Designing a minibinder against a bacterial STAS/SEC14 domain protein

The target is a bacterial STAS/SEC14 domain-containing protein, or possibly one domain of it.

Target sequence: MITHKLSFGEITLLQEDIAEVIVNDRVEFNLEMVAEYHEFLINKMKCLFSLLINKLNSYTYTFEAQQHLATLTDINAMAVVSYSNITELTTKSLIQVPREINWKIKIFNEREVALQWLQDQQQLRLME

Starting binder, 64 residues: GIEEVKKKAEEYGPEAAQSFEETLENYKKTGILNVQGFDRAFSDDEKAEKLLKEIIKEIKKLNQ

This is the structural model for those sequences.
């Protein structure tokens, strides 16, 4: 497993088509960070890939970043790991923001369950 | 209503009051609901969870 440090946090390549994303505490995720994030994924991941969004820390998004985050068509599925009811509610609100693309996204309370779900999603995609 | 949840956010604490104002102002300007500031402003307790649900519900009504 290879961990890469970016301006906003870390991305760990769990496998060629699954990455774990951990954003640093108290970051305000902005459009420059969205660009850095998307460029990294496009250059490093085998498409289509899935993302494990591990919300270990508390962070926010600018309103512009919220609209543009994770709008890559190269993304298959996203699993969000939430460790609090507040984070679950804020994540559900984020998911409901209207976008040009439909996210295949699910919220989990346990990392291992989330990762297994992503592995199942990648396996299903390979069968299609 | 919206004024009732605003008062509850103010009673909860200053960071919650600030997050409420920012969320409301940006929703009015853009139509985008961004409640991420409440991750920091609220503790993970039942009172905070109930209040956040009320805030989301009441702000969304403004789109009527």
């Amino acid at each position: 497993m290879i961990t890469h440090k970016l301006s906003f946090g870390e991305i760990t390549l769990l496998q060629e088509d699954i990455a774990e994303v951990i954003v640093n505490d108290r970051v305000e995720f902005n459009l420059e960070m969205v660009a850095e994030y998307h460029e990294f994924l496009i250059n490093k991941m085998k498409c289509l890939f899935s993302l494990l969004i591990n919300k270990l820390n508390s962070y926010t998004y600018t309103f512009e970043a919220q609209q543009h985050l994770a709008t890559l068509t190269d993304i298959n599925a996203m699993a969000v790991v939430s460790y609090s009811n507040i984070t679950e509610l804020t994540t559900k609100s984020l998911i409901q923001v209207p976008r040009e693309i439909n996210w295949k996204i699910k919220i989990f309370n346990e990392r291992e369950v989330a990762l297994q779900w992503l592995q199942d999603q990648q396996q299903l995609r390979l069968m299609e | 209503g919206i004024e009732e949840v605003k008062k509850k956010a103010e009673e909860y604490g200053p960071e919650a009051a600030q997050s409420f104002e920012e969320t409301l102002e940006n929703y009015k300007k853009t139509g985008i609901l961004n409640v991420q500031g409440f991750d920091r402003a609220f503790s993970d307790d039942e009172k905070a969870e109930k209040l956040l649900k009320e805030i989301i519900k009441e702000i969304k009504k403004l789109n009527q």

The site combines a helical stretch of the target, including Asn85, Ile86, Leu89 and Thr90, with a neighboring patch around Thr60, Tyr61, Phe63 and Gln66 and a loop bearing Arg26. All structures here are computed, so every effect on binding is a prediction rather than a measurement. Each mutant is made from, and compared with, the working design, meaning the best so far. Swaps always refer to the binder.

1. How does V35E+K53A fare against the target compared with the working design? Prediction: It fares far worse. Binder loop residue Val35 rests on target Thr90, and Lys53 in helix 4 lies against target Leu89. The mutant has no reliable pose. Burying a charge or shortening the lysine could each spoil this packing, and their effects cannot be separated.

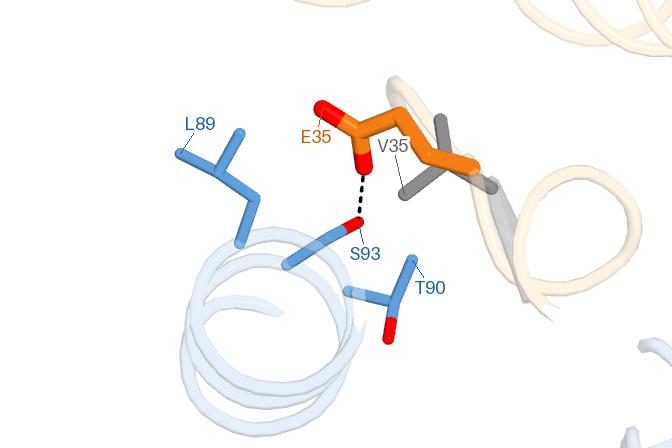
V35E near target Leu89, Thr90 and Ser93, with the old side chain gray, the new one orange and target residues blue. Throughout, dashed lines are the polar contacts of just the one model drawn; the text follows the consensus of the predictions, so the two can differ.

2. True or false: L52F changes binding very little. Prediction: False; binding deteriorates sharply. Leu52 in binder helix 4 nestles against target Ile86 and Leu89, whereas phenylalanine meets Leu89 and Thr90. Hydrogen bonds to target Gln66 and Gln96 vanish elsewhere, suggesting that the bulkier ring nudges the binder out of place.

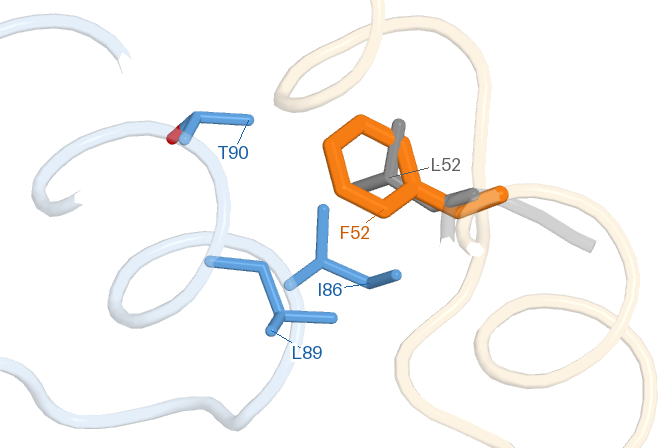
L52F with target Ile86, Leu89 and Thr90.

3. How is binding affected by K60R? Prediction: Negatively. Either side chain at this helix 4 position hydrogen-bonds to target Gln96, so the local contact does not explain the decline. Elsewhere, the backbone of binder Leu33 trades target Gln66 for Ser93, and binder Asn26 leaves target Phe63. Even a swap that keeps the charge can rearrange a modeled interface.

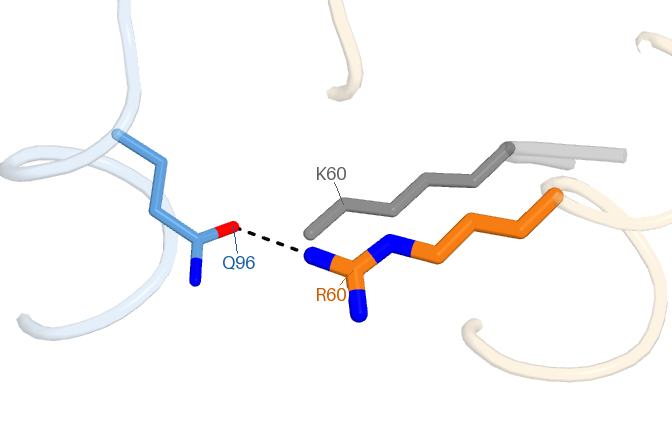
K60R beside target Gln96.

4. Is N34K expected to increase affinity for the target? Prediction: No; a large decrease is expected. Binder loop residue Asn34 hydrogen-bonds to target Gln66 and the Tyr61 backbone while touching Phe63. With lysine, no convincing pose emerges. A short amide can both donate and accept hydrogen bonds, which a long, charged donor probably cannot replace here.

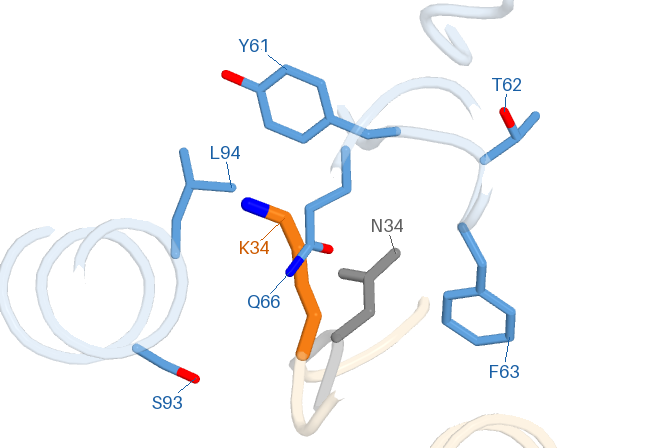
N34K overlaid on the earlier pose, with target Tyr61, Phe63, Gln66 and Ser93.

5. Is Y12F+R40Q tolerated without loss of affinity? Prediction: No, much affinity is lost. Binder position 12, in helix 1, has no lasting target contact either way. Arg40 in helix 3 sits against the like-charged target Arg26; glutamine removes that repulsion and also reaches target Ser58 and Tyr59. These local changes do not account for the loss, though hydrogen bonds to target Gln66 and Gln96 disappear elsewhere.

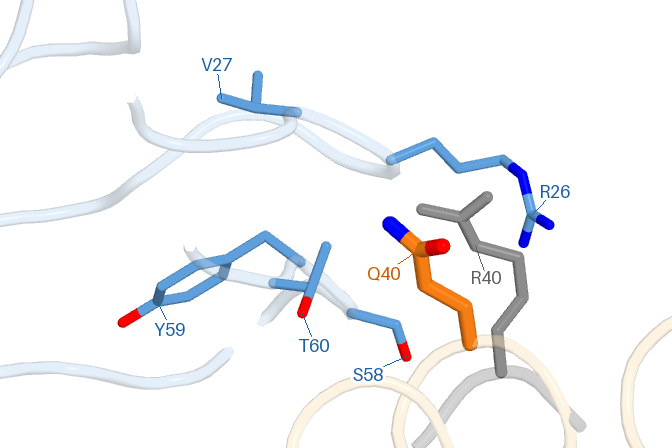
R40Q with target Arg26, Ser58 and Tyr59.

6. How does F38Q+E49N compare with the working design? Prediction: It fares much worse. Phe38 in binder helix 3 only grazes target Ile86, while Glu49 in helix 4 hydrogen-bonds to target Asn85. The mutant finds no dependable placement. Losing the ring might weaken the binder's own core, or asparagine might be too short to reach its partner.

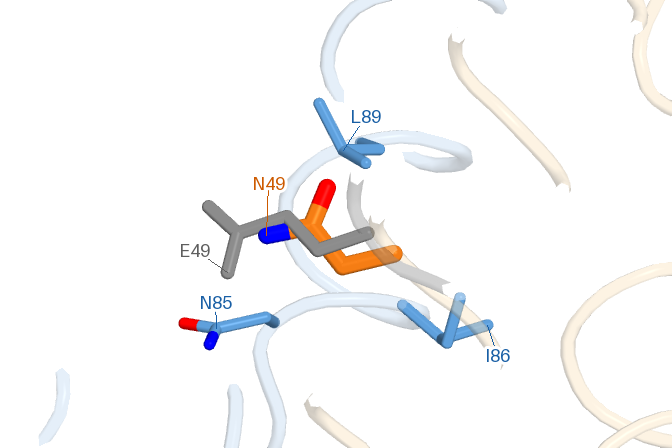
E49N near target Asn85, Ile86 and Leu89.

7. True or false: Q36K makes little difference to binding. Prediction: False; binding improves. Gln36 in binder helix 3 lies against target Thr60 and Tyr61 and hydrogen-bonds to the Thr90 backbone. Lysine instead runs along target Tyr61, Thr62 and Phe63 and forms a salt bridge with Glu28. Binder Glu15 also pairs with target Arg26, and binder Glu22 meets target Phe63. The new charge pairs plausibly help, and this mutant becomes the working design.

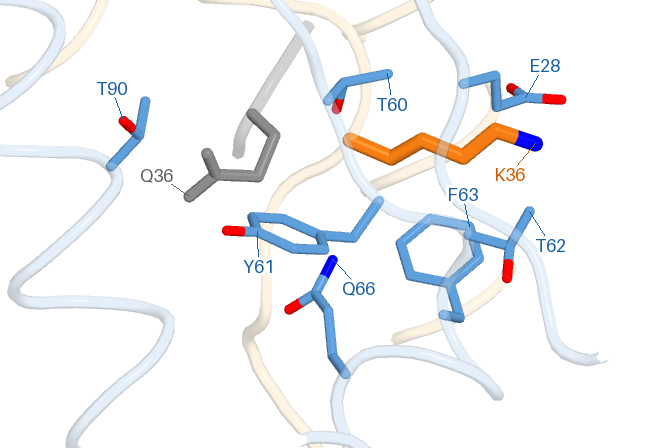
Q36K with target Glu28, Thr60, Tyr61, Phe63 and Thr90.

8. What does K36E do to binding? Prediction: It weakens it greatly. Reversing the charge removes the salt bridge to target Glu28, and the glutamate hydrogen-bonds to target Thr60 and the Tyr61 backbone instead. Binder Glu22 also loses touch with target Phe63. In this setting the new bonds apparently fail to repay those losses, so Lys36 stays.

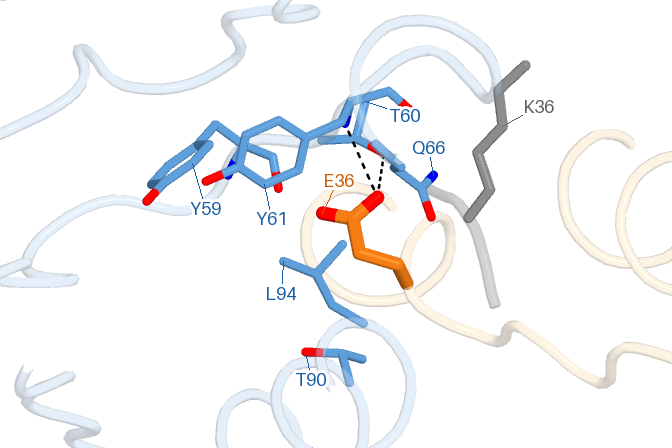
K36E with target Thr60, Tyr61 and Gln66, the old binder overlaid on the new pose.

9. Is E22F+K36E expected to raise affinity? Prediction: Yes, an increase is expected. Phe22 in binder helix 2 replaces a charged side chain with an aromatic ring against target Phe63. Glu36 again trades the salt bridge for bonds to target Thr60 and Tyr61, but now also hydrogen-bonds to Gln66 and touches Leu94. Only E22F separates this mutant from the previous one, so it makes the difference alongside Glu36, perhaps by anchoring the binder on Phe63. Both swaps enter the working design.

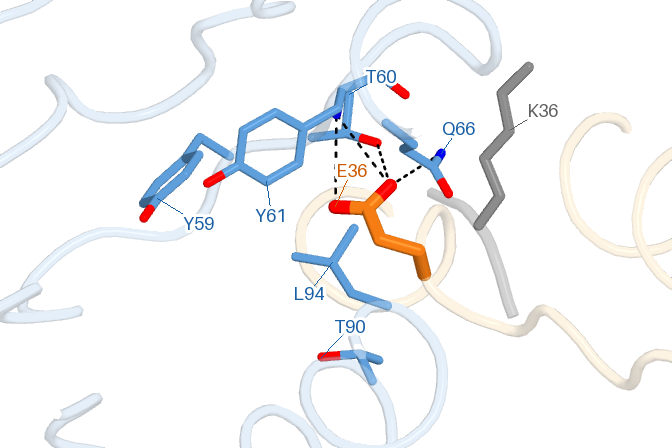
K36E with target Thr60, Tyr61, Gln66 and Leu94, the old binder superposed on the new pose.

10. Can the binder take R40M+S43Y without losing affinity? Prediction: No, affinity falls steeply. Binder Arg40 now lies along target Arg26, Ser58, Tyr59 and Thr60, and hydrogen-bonds to the Arg26 backbone. Methionine keeps most of the packing but loses that bond. In the following loop, binder Ser43 also bonds to target Arg26, whereas tyrosine merely brushes target Ile86. A looser hold on Arg26 may be the cost.

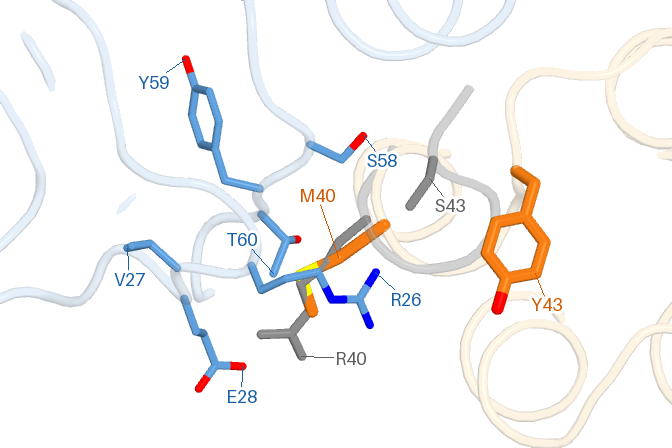
R40M+S43Y with target Arg26, Ser58, Tyr59 and Thr60.

11. How does F22L+E49Q fare beside the working design? Prediction: It fares far worse. Binder Phe22 covers target Phe63 and binder Glu49 bonds to target Asn85, but the mutant has no trustworthy pose. Leucine lacks the flat aromatic face and glutamine lacks the charge; either loss could matter.

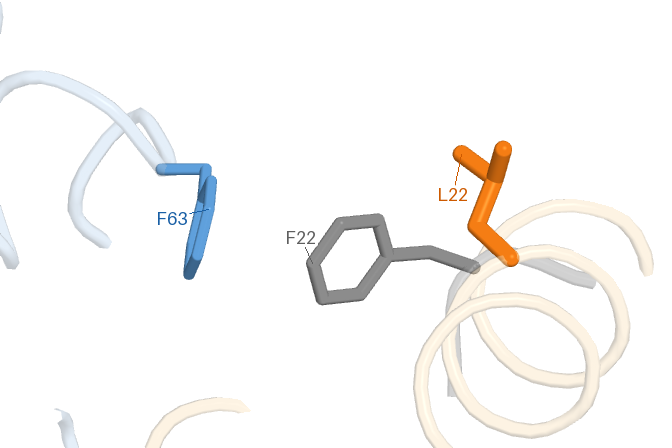
F22L placed on the earlier pose, beside target Phe63.

12. True or false: A48V leaves binding nearly unchanged. Prediction: False; binding deteriorates greatly. Alanine and valine alike make only glancing contact with target Ile86 from binder helix 4. Yet binder Phe42 and Leu52 lose Ile86, and binder Ile56 loses target Leu89. The branched side chain, less suited to a helix, may disturb how its neighbors sit.

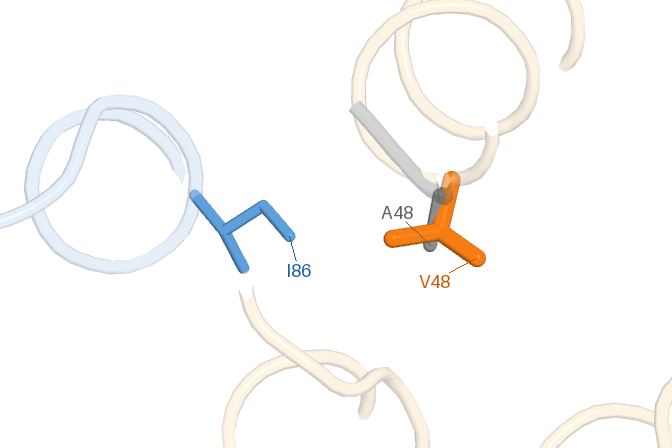
A48V next to target Ile86.

13. How is binding affected by N34F? Prediction: Very negatively. Binder Asn34 now hydrogen-bonds to target Gln66 and Ser93. Phenylalanine gives up those bonds to lie against target Tyr61, Phe63 and Gln66, while binder Glu36 loses its bonds to target Thr60 and Tyr61. Together with N34K, this suggests that the position needs a compact polar group.

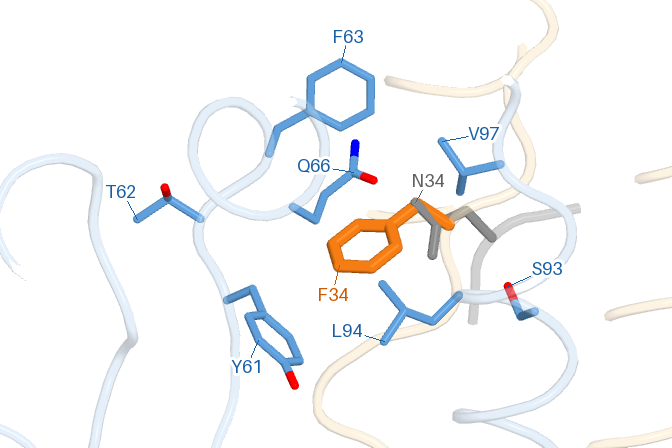
N34F among target Tyr61, Phe63, Gln66 and Ser93.

14. Should D39K+E49K increase affinity? Prediction: No; a large decrease is expected. Asp39 in binder helix 3 hydrogen-bonds to target Thr87 and Thr90, and binder Glu49 to target Asn85. With lysines, the model settles on no credible pose. Lysine cannot accept hydrogen bonds as a carboxylate does, though neither swap can be blamed individually.

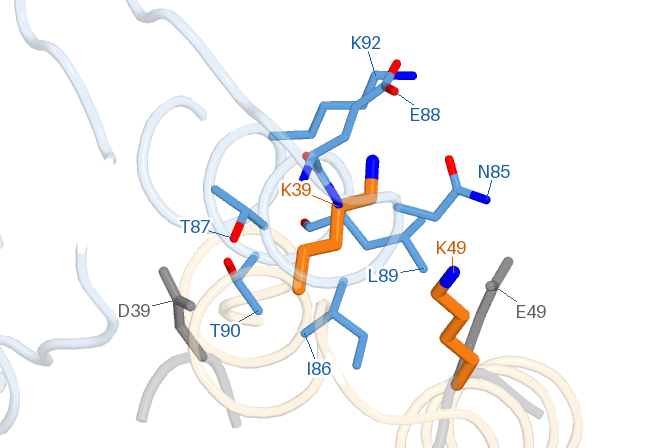
D39K+E49K overlaid on the earlier pose, with target Asn85, Thr87 and Thr90.

15. Is R40E+E49Q tolerated with affinity intact? Prediction: No, a great deal is lost. Glutamate at binder position 40 might seem a natural partner for target Arg26, but the binder adopts a different pose, leaving it near the like-charged target Glu88. Binder Gln49 retains no stable contact in place of the bond to target Asn85. Which swap drives the move is unclear.

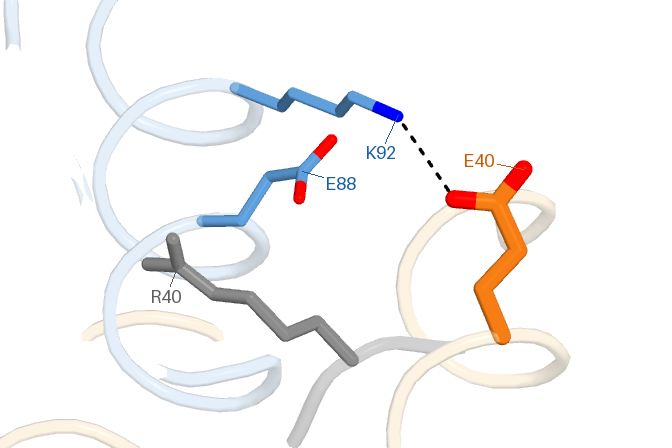
R40E near target Glu88 and Lys92, the old binder laid over the new pose.

16. Briefly, how does L33Y compare with the working design? Prediction: It fares much worse. Binder loop residue Leu33 bonds to target Ser93 through its backbone. Tyrosine leans on target Gln96 instead, and binder Glu36 loses its bond to target Gln66. A larger side chain may shift the loop enough to break a backbone contact.

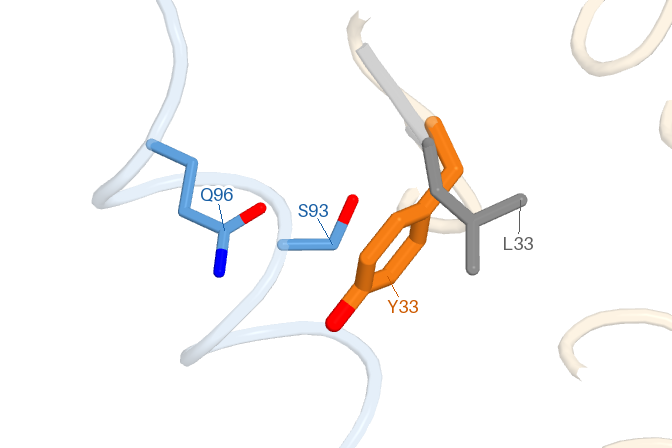
L33Y with target Ser93 and Gln96.

17. True or false: E15M+R40L has little effect on binding. Prediction: False; binding deteriorates sharply. Glu15 in binder helix 2 forms a salt bridge with target Arg26, while methionine finds no lasting partner. Binder Leu40 preserves arginine's packing but not its bond to the Arg26 backbone, and binder Glu36 lets go of target Thr60. Greasy side chains seem a poor exchange for these polar links.

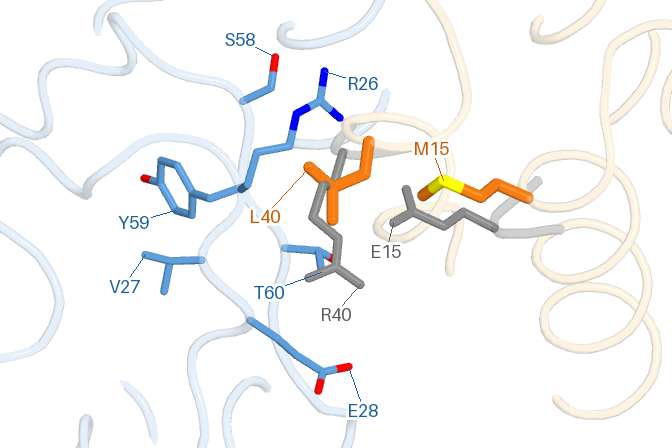
E15M+R40L with target Arg26, Ser58, Tyr59 and Thr60.

18. How does binding respond to G37Y+L52D? Prediction: Very negatively. Gly37 in binder helix 3 just skims target Thr60, and binder Leu52 rests on target Ile86 and Leu89. No reliable pose is found for the mutant. Tyrosine may lack room, and aspartate would put a charge against a hydrophobic patch; either could be responsible.

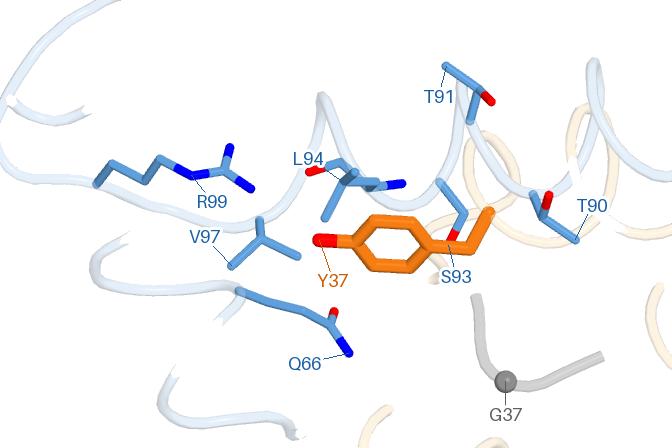
G37Y set on the earlier pose, with target Gln66, Thr90, Ser93 and Leu94.

The best design is mutant 9, which differs from the start by E22F+Q36E. It is predicted to bind far better than the starting binder, with a confidently modeled interface.

Final sequence: GIEEVKKKAEEYGPEAAQSFEFTLENYKKTGILNVEGFDRAFSDDEKAEKLLKEIIKEIKKLNQ

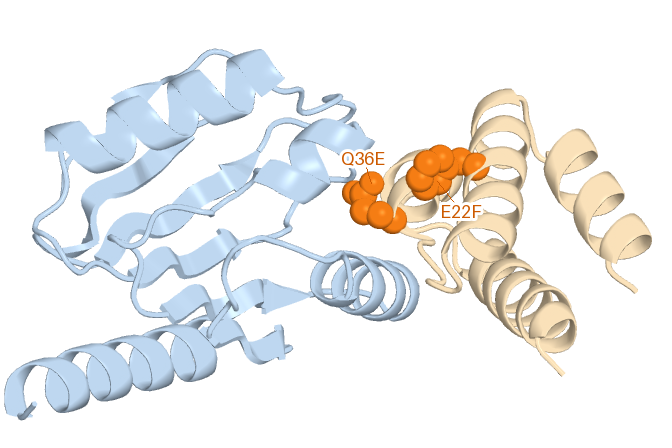
The final complex, with the target pale blue, the binder pale orange and the side chains that differ from the start as orange spheres.

For this target, the predictions favor aromatic Phe22 on the binder against target Phe63, paired with Glu36 bonding to target Thr60, Tyr61 and Gln66. Without Phe22, lysine is the preferred residue tried at position 36. They also favor compact, polar Asn34 and an undisturbed Leu33 backbone facing target Ser93. Target Ile86 and Leu89 appear to want closely fitted hydrophobic partners, supplied by binder Phe42, Leu52 and Ile56, with small Ala48 alongside.

The modeled polar anchors are binder Asp39 at target Thr87 and Thr90, binder Glu49 at target Asn85, and binder Glu15, Arg40 and Ser43 around target Arg26. These were changed only in double mutants, so their individual worth is uncertain. The predictions weigh against extra bulk at binder positions 33, 34, 48 and 52, against arginine at 60, and against trading established hydrogen bonds for more packing or a seemingly better charge match.